Scientist: The target is a helix-turn-helix protein from Pseudomonadota: MGRTAARLLHQMLHGMPSSGTHILIPPDAVNVQALSLHQPLGNPYVMQAMLFIRQYACQGIKTAQVAAYVGVSRSSLESHFRKARGCSVHDEILRFKLVAAASGLEKTDSAIAEIARDCGFKSAQYLHTVFRREFGCTPGEYRST

The starting antibody Fv, numbered sequentially along each chain, is: VH: QVQLQESGPGLVKPSETLSLTCTVSGFSMDDYRFHWVRQAPGKGLEWLGVIGLFRFIFYNTPFTSRLTISVDTSKNQFSLKLSSVTAADTAVYYCAREDKTIIAHWGQGTLVTVSS VL: EIVLTQSPDFQSVTPKEKVTITCRASQSVRKKFHWYQQKPDQSPKLLIKHAGSHLSGIPSRFSGSGSGTDFTLTINSLEAEDAATYYCQQTRFFSSTFGQGTKLEIK

Predicted complex (target, then binder):
């Protein structure tokens, strides 16, 4: 009778292009736990959203897909998210993508443009801009140290 | 010119929330990441967390359930709240500014004692 | 979690001697690794960044080396003012860990 989160996820993934199959996965224990997954949020929607974002951020997901997975409206999810996290759903997606990009910079010799595509960024220039603004260094600086 | 200064209660009761504020001056907060680090008496440095330019937060794993870091740029401040404290949370607490991935500017530290 | 283990925990040393402090990371941190000096009742002071990069205002007797998991701080000719506690730090993936510290005392 009722629909499950697993069915919604299956429908969303089957509608997504297969490009970006070489998506870089963030380090397990360090980055995911450092991103406050274990914070006492008290909100199951935010917990579900964080799990979905952790899994699929680099596949180019948008806030609408996260809200659909959780089973609430975009505005409802953003309200819960802002109360619990102090940031938007988009910002959290971006944070996971940036951590994945850092992993790719360390583990591969891939060009910045390739890392941007693999992490679901729309361009190398956008990756460079947001990486520098968030972390205070460029992707190149991060790689060389 | 660059200055960071910790402030808050020096004494906190067990099970309560430790609350500290770092007031900064001499620079724009929008350009930097900010850290909290603590040091129990006679012990080493323990990194607590960092808040970034888009206010992304990274916490040290043991503290993810109890620690909240926040920022108020209109007041030139960032803050720490540590809930459910015990005597093990007695420490000198430092705030610090990161310069190009490196922590180079530190506050003077403030001692917080957790005691009944 | 990346654990940093320093050696030794404590060392009593004679002025003018060469002192070596080591730090081992539980997994690679590449060169995202730094050394700090802390004197009693003072805030930590950055000595070496990125494993071995020299900083303006730091005496040349301090040097660092290493990459990956094994790192060394060397004080080539110890001065009395170098009596302090020394900490290693890693900063991989925008988070951080400190080593447990190495206390140097002058004999």

Colleague: All structures and binding outcomes here are computed predictions, and none has been measured.

Scientist: Does the first step, heavy-chain F56A+T101L, improve on the starting design?

Colleague: No, predicted binding is on a par, so the start remains the running best. In CDR-H2, alanine gives up the ring's contacts with target L94, R95 and L98, keeping E134 and adding a backbone hydrogen bond there. In CDR-H3, leucine trades target C137 for Y142. Gains may offset losses.

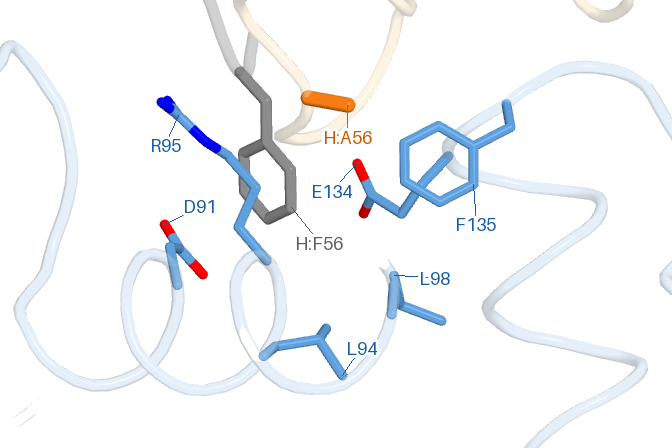
Heavy-chain F56A near target L94, R95, L98 and E134, with the old side chain gray, the new one orange and target residues blue. The close-ups each come from a single predicted structure, whose polar contacts are dashed; the text counts only contacts that most of the models share.

Scientist: Rank heavy-chain K100N with light-chain K32R+F93I against the running best.

Colleague: The variant is predicted to bind far more strongly and becomes the running best. In CDR-L3, isoleucine keeps target A102 and Y142 but exchanges polar neighbours for F131 and F135, which plausibly suit a compact hydrophobic side chain. Light-chain R32 reaches target E106, though the lysine's hydrogen bonds go. Heavy-chain position 100 hardly meets the target before or after. No single swap can take the credit.

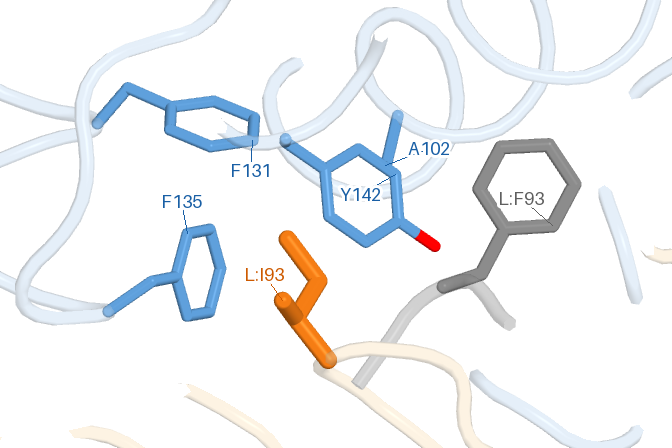
Light-chain F93I among target A102, F131, F135 and Y142, with the old binder laid onto the new pose.

Scientist: Verdict on heavy-chain F56I with light-chain R92K?

Colleague: Strongly detrimental, as modelled. Isoleucine keeps target R95 and E134 but loses D91, L94 and L98. Lysine preserves the salt bridge to target E106 but drops arginine's hydrogen bond to S103. Similar chemistry apparently doesn't guarantee the same reach.

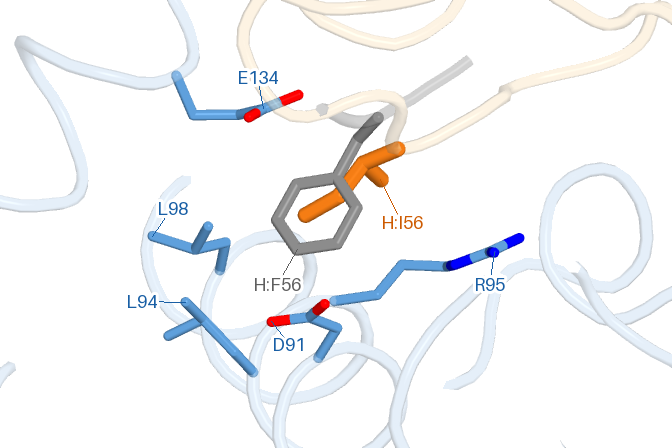
Heavy-chain F56I beside target D91, L94, R95, L98 and E134.

Scientist: How's binding affected by heavy-chain F54L with light-chain I93V+F94L?

Colleague: Very negatively, the prediction says, and no reliable complex emerges. Previously, heavy-chain F54 rests against target R133 and E134, while the light-chain pair covers the hydrophobic patch around target V99, A102 and F135. Smaller side chains might underfill that patch, but the cause is unresolved.

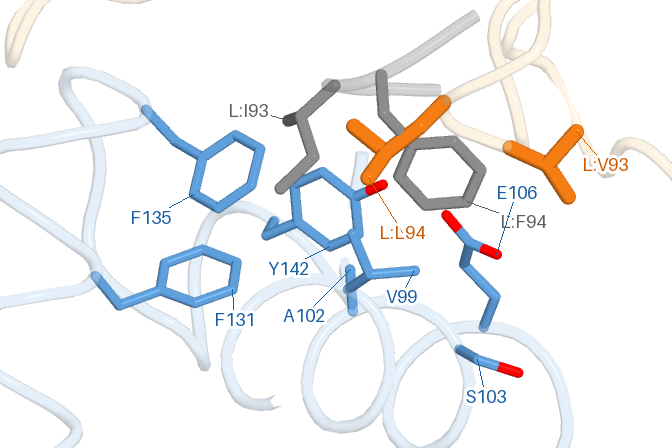
Light-chain I93V+F94L near target V99, A102, F131, F135 and Y142.

Scientist: Describe how heavy-chain L53P with light-chain F94M binds.

Colleague: It is expected to bind much as the running best does, and isn't kept. Proline still touches target E134 but, lacking an amide hydrogen, cannot donate a backbone hydrogen bond, and leucine's bond there disappears. Heavy-chain F54 gains one, perhaps compensating. Methionine keeps target V99 and loses A102.

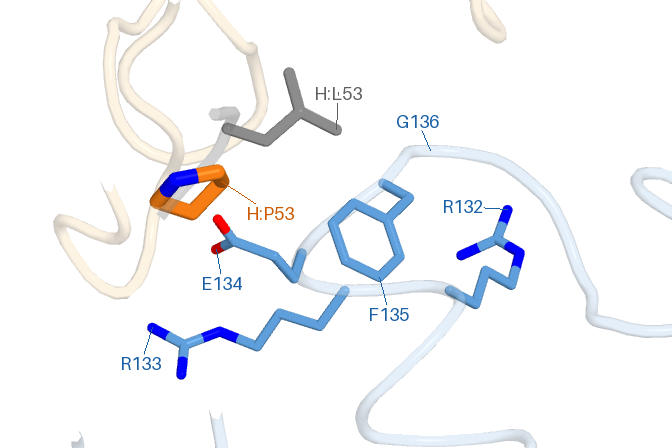
Heavy-chain L53P beside target R133, E134 and F135.

Scientist: Does heavy-chain I57E with light-chain I93Y improve binding?

Colleague: No, predicted binding declines sharply, and the placement is uncertain. Tyrosine may be too bulky and polar for isoleucine's niche among the target's aromatic rings. Glutamate adds a charge where heavy-chain I57 makes a backbone hydrogen bond to target R95. Either could be responsible.

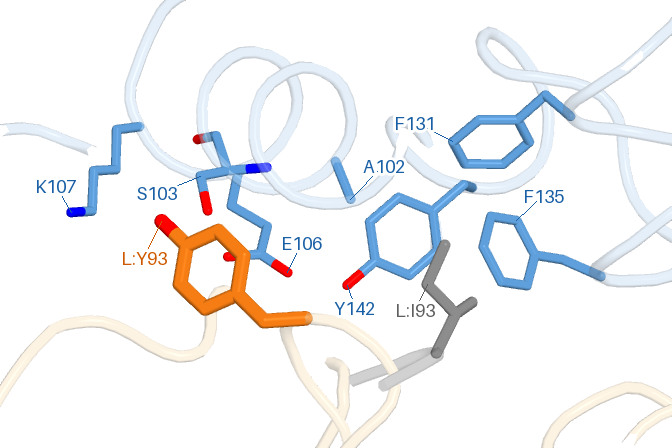
Light-chain I93Y near target A102, F131, F135 and Y142, with the variant laid onto the earlier pose.

Scientist: Which binds more strongly, heavy-chain F54L+F56A or the running best?

Colleague: The running best, by a wide computed margin. The swaps remove two CDR-H2 rings that together cover target D91, L94, R95, L98, R133 and E134. Lost packing is a plausible cause, though there is no dependable structure to check.

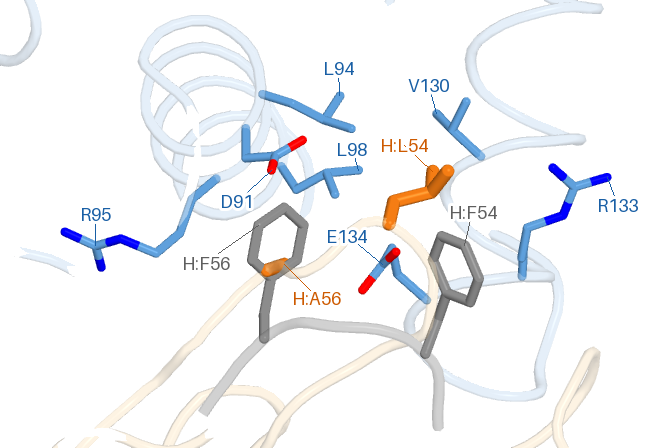
Heavy-chain F54L+F56A near target L94, R95, L98, R133 and E134.

Scientist: Verdict on heavy-chain G52P with light-chain I93V?

Colleague: Highly detrimental in the prediction, with no settled binding mode. The glycine only grazes target E134, but proline could distort its loop. Valine removes a carbon from the side chain facing target F131 and F135. Both steps containing that valine fare badly, though neither isolates it.

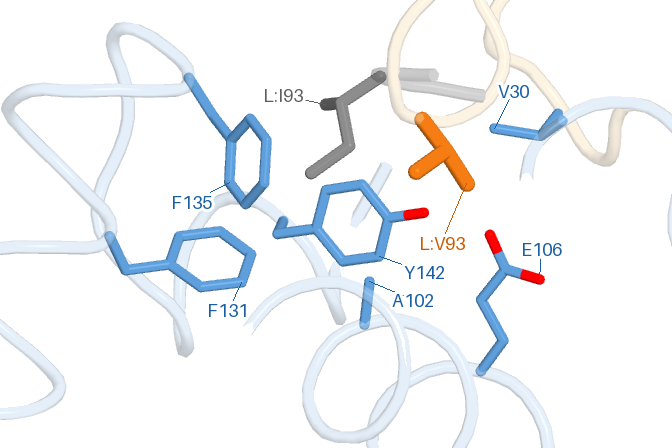
Light-chain I93V among target A102, F131, F135 and Y142.

Scientist: How's binding affected by heavy-chain R33L+Y59S with light-chain K31S?

Colleague: Very negatively, as computed. In CDR-H1, leucine touches target F135 as arginine does, and the serines lose only glancing contacts with target S36 and T145. Heavy-chain R55 loses its salt bridge and backbone hydrogen bond to target E134, but other bonds form, so the contacts don't clearly explain the drop.

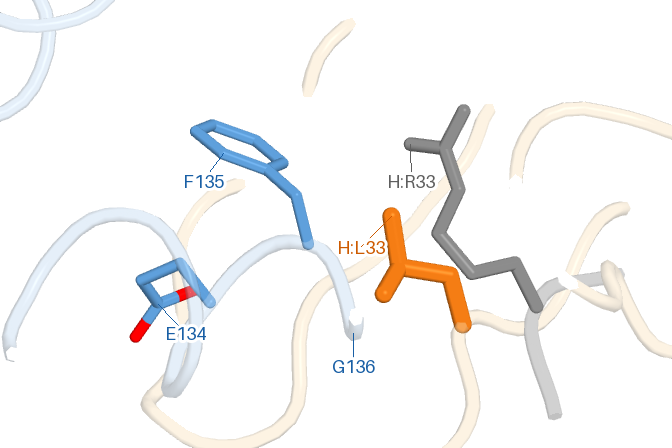
Heavy-chain R33L beside target E134, F135 and G136.

Scientist: Describe how heavy-chain I57D+F58I compares with the running best.

Colleague: Its predicted binding is far weaker, and its new contacts can't be assigned. Heavy-chain F58 spans target R95, V99 and F135, a surface isoleucine may not cover. Aspartate, which is costly to shield from water, could also disturb the neighbouring backbone bond to target R95.

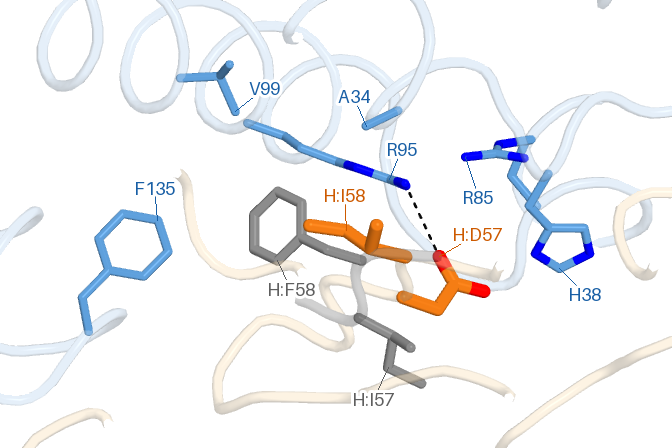
Heavy-chain I57D+F58I near target R95, V99 and F135.

Scientist: Is binding improved by heavy-chain F54L+F56A+F58Y?

Colleague: No, it is predicted to fall steeply, with no trustworthy docking. All three CDR-H2 phenylalanines change: two shrink, and the one facing target V99 and F135 gains a hydroxyl. Together they may spoil the loop's fit against the target helices.

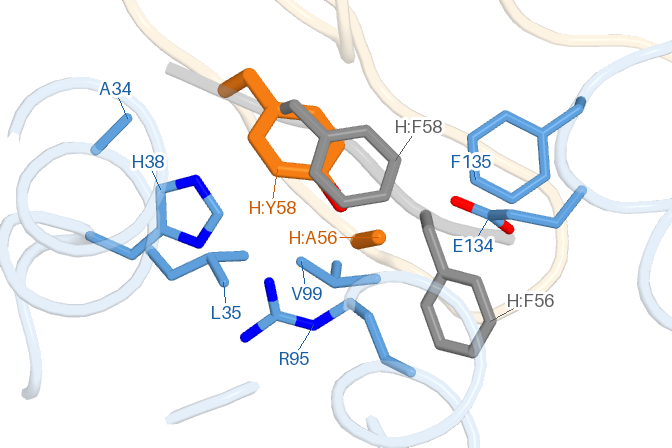
Heavy-chain F56A+F58Y near target R95, V99, E134 and F135.

Scientist: Rank heavy-chain R55D with light-chain T97L against the running best.

Colleague: The running best is predicted to be far stronger, and the variant can't be placed reliably. Heavy-chain R55 forms salt bridges with target D91 and E134, so aspartate could turn attraction into repulsion, despite target R133 nearby. Light-chain T97 has no lasting target contact, but its swap could act indirectly.

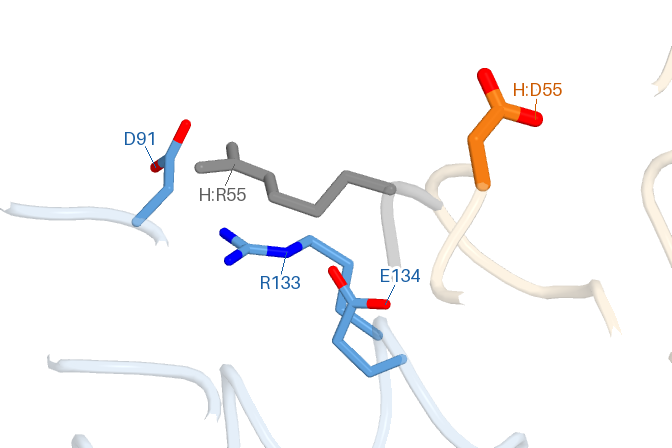
Heavy-chain R55D near target D91, R133 and E134, with the variant laid onto the earlier pose.

Scientist: Verdict on heavy-chain G52S+R55K with light-chain F94L?

Colleague: Severely detrimental, as modelled, leaving the geometry unclear. Serine adds bulk beside target E134, lysine has fewer hydrogen-bond donors than arginine for target D91 and E134, and leucine replaces the ring on target V99 and A102. Their effects can't be separated.

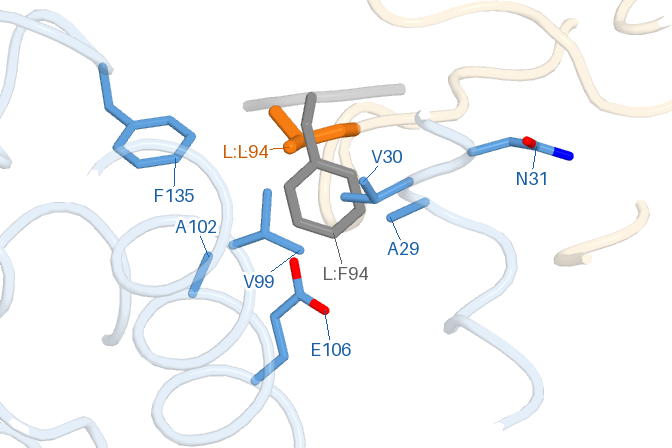
Light-chain F94L near target V99, A102 and F135.

Scientist: How's binding affected by heavy-chain L53P+F54L?

Colleague: Positively, the prediction says, and this becomes the running best. The backbone hydrogen bond to target E134 moves from heavy-chain position 53 to 54, where leucine retains the ring's contacts with target R133 and E134. Light-chain R30 gains a hydrogen bond to target R143's backbone, while heavy-chain R55 loses its bridge to target D91.

Earlier combinations containing this leucine fare badly, and the one containing this proline is neutral. Perhaps proline shapes the loop so that leucine fits, or the earlier companion swaps do the harm.

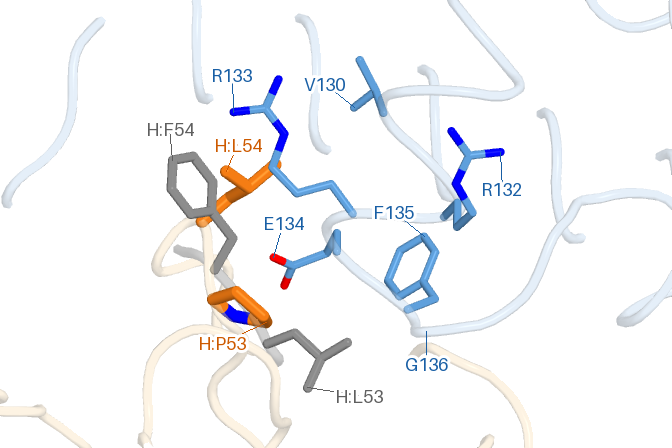
Heavy-chain L53P+F54L beside target R133, E134 and F135.

Scientist: Describe how heavy-chain F56A+F58Y+T101L compares with that design.

Colleague: It is expected to bind far more weakly, and its pose shifts. Alanine retains only target R95. Tyrosine hydrogen-bonds to that arginine but leaves target V99, while leucine stays on target C137. Heavy-chain I57 also loses its backbone bond. The new polar contacts apparently can't repay the lost packing.

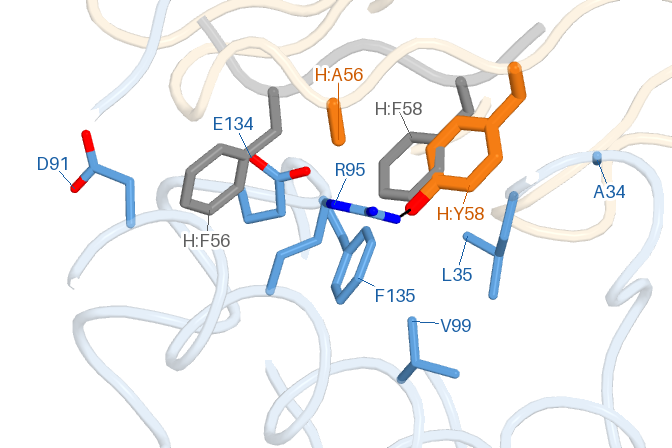
Heavy-chain F56A+F58Y near target A34, L35, R95 and V99.

Scientist: Does heavy-chain R33M+F58Y+T101L improve binding?

Colleague: No, computed binding declines greatly. Methionine keeps target F135, and leucine adds target Y142 to C137. Tyrosine keeps target V99 but trades L35 and R95 for F135. The added hydroxyl or lost positive charge might matter, but the contacts offer no clear explanation.

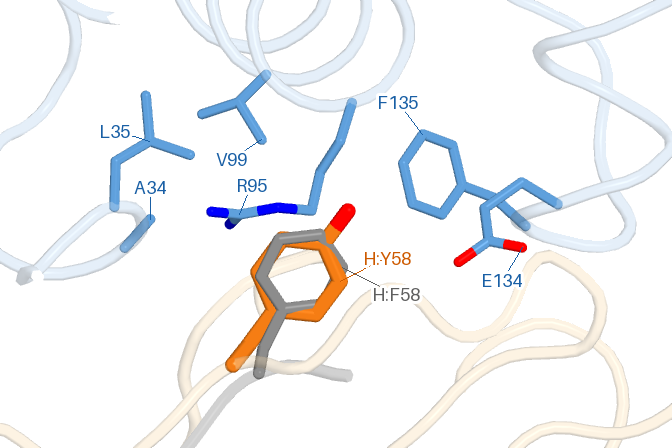
Heavy-chain F58Y near target L35, R95, V99 and F135.

Scientist: Which is stronger, heavy-chain G52T with light-chain R30K, or the running best?

Colleague: The running best, by far, in the prediction. Threonine gains a hydrogen bond to target E134, but the binder shifts and heavy-chain F56 loses target L94 and L98, perhaps because the added bulk displaces the loop. In CDR-L1, lysine touches target T145 instead of bonding to the backbone of R143.

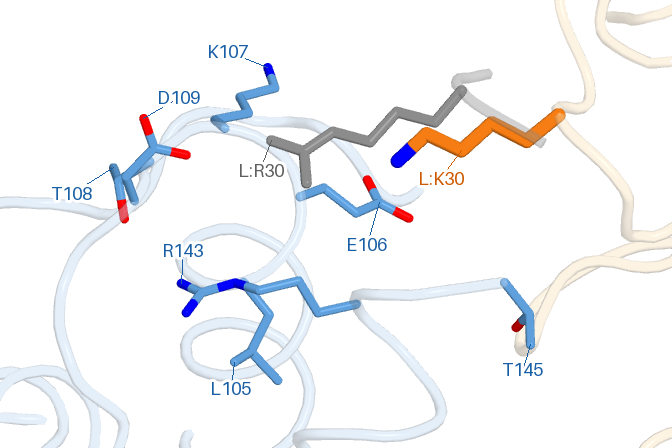
Light-chain R30K near target E106, R143 and T145.

Scientist: Which design is best overall?

Colleague: The one carrying heavy-chain L53P+F54L+K100N and light-chain K32R+F93I. It has a confidently modelled interface and is predicted to bind far better than the start: VH: QVQLQESGPGLVKPSETLSLTCTVSGFSMDDYRFHWVRQAPGKGLEWLGVIGPLRFIFYNTPFTSRLTISVDTSKNQFSLKLSSVTAADTAVYYCAREDNTIIAHWGQGTLVTVSS VL: EIVLTQSPDFQSVTPKEKVTITCRASQSVRKRFHWYQQKPDQSPKLLIKHAGSHLSGIPSRFSGSGSGTDFTLTINSLEAEDAATYYCQQTRIFSSTFGQGTKLEIK

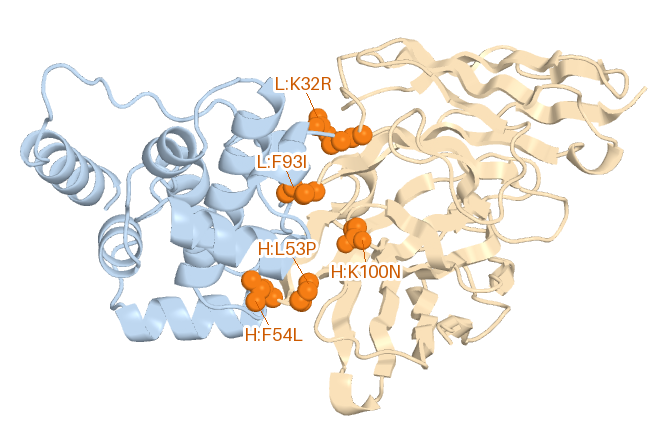
The final complex, with the target pale blue, the binder pale orange and side chains that differ from the start as orange spheres.

Scientist: What does this target want from a binder?

Colleague: The predictions favor hydrophobic packing from two loops. In CDR-H2, heavy-chain F56 covers target L94, R95 and L98, and heavy-chain F58 covers target L35, R95 and V99. Heavy-chain P53 and L54 sit together against target E134. In CDR-L3, light-chain I93 fits against target A102, F135 and Y142, with light-chain F94 on target V99.

Around that core, they favor light-chain arginines at 30, 32 and 92, facing target E106 and the C-terminal residues, and keeping heavy-chain R33 and R55. They lean against replacing heavy-chain G52, putting acids at heavy-chain 55 or 57, shrinking heavy-chain F56 in the improved designs, altering heavy-chain F58, or resizing light-chain I93. Since every step combines swaps, these preferences are inferences that depend on the surrounding residues.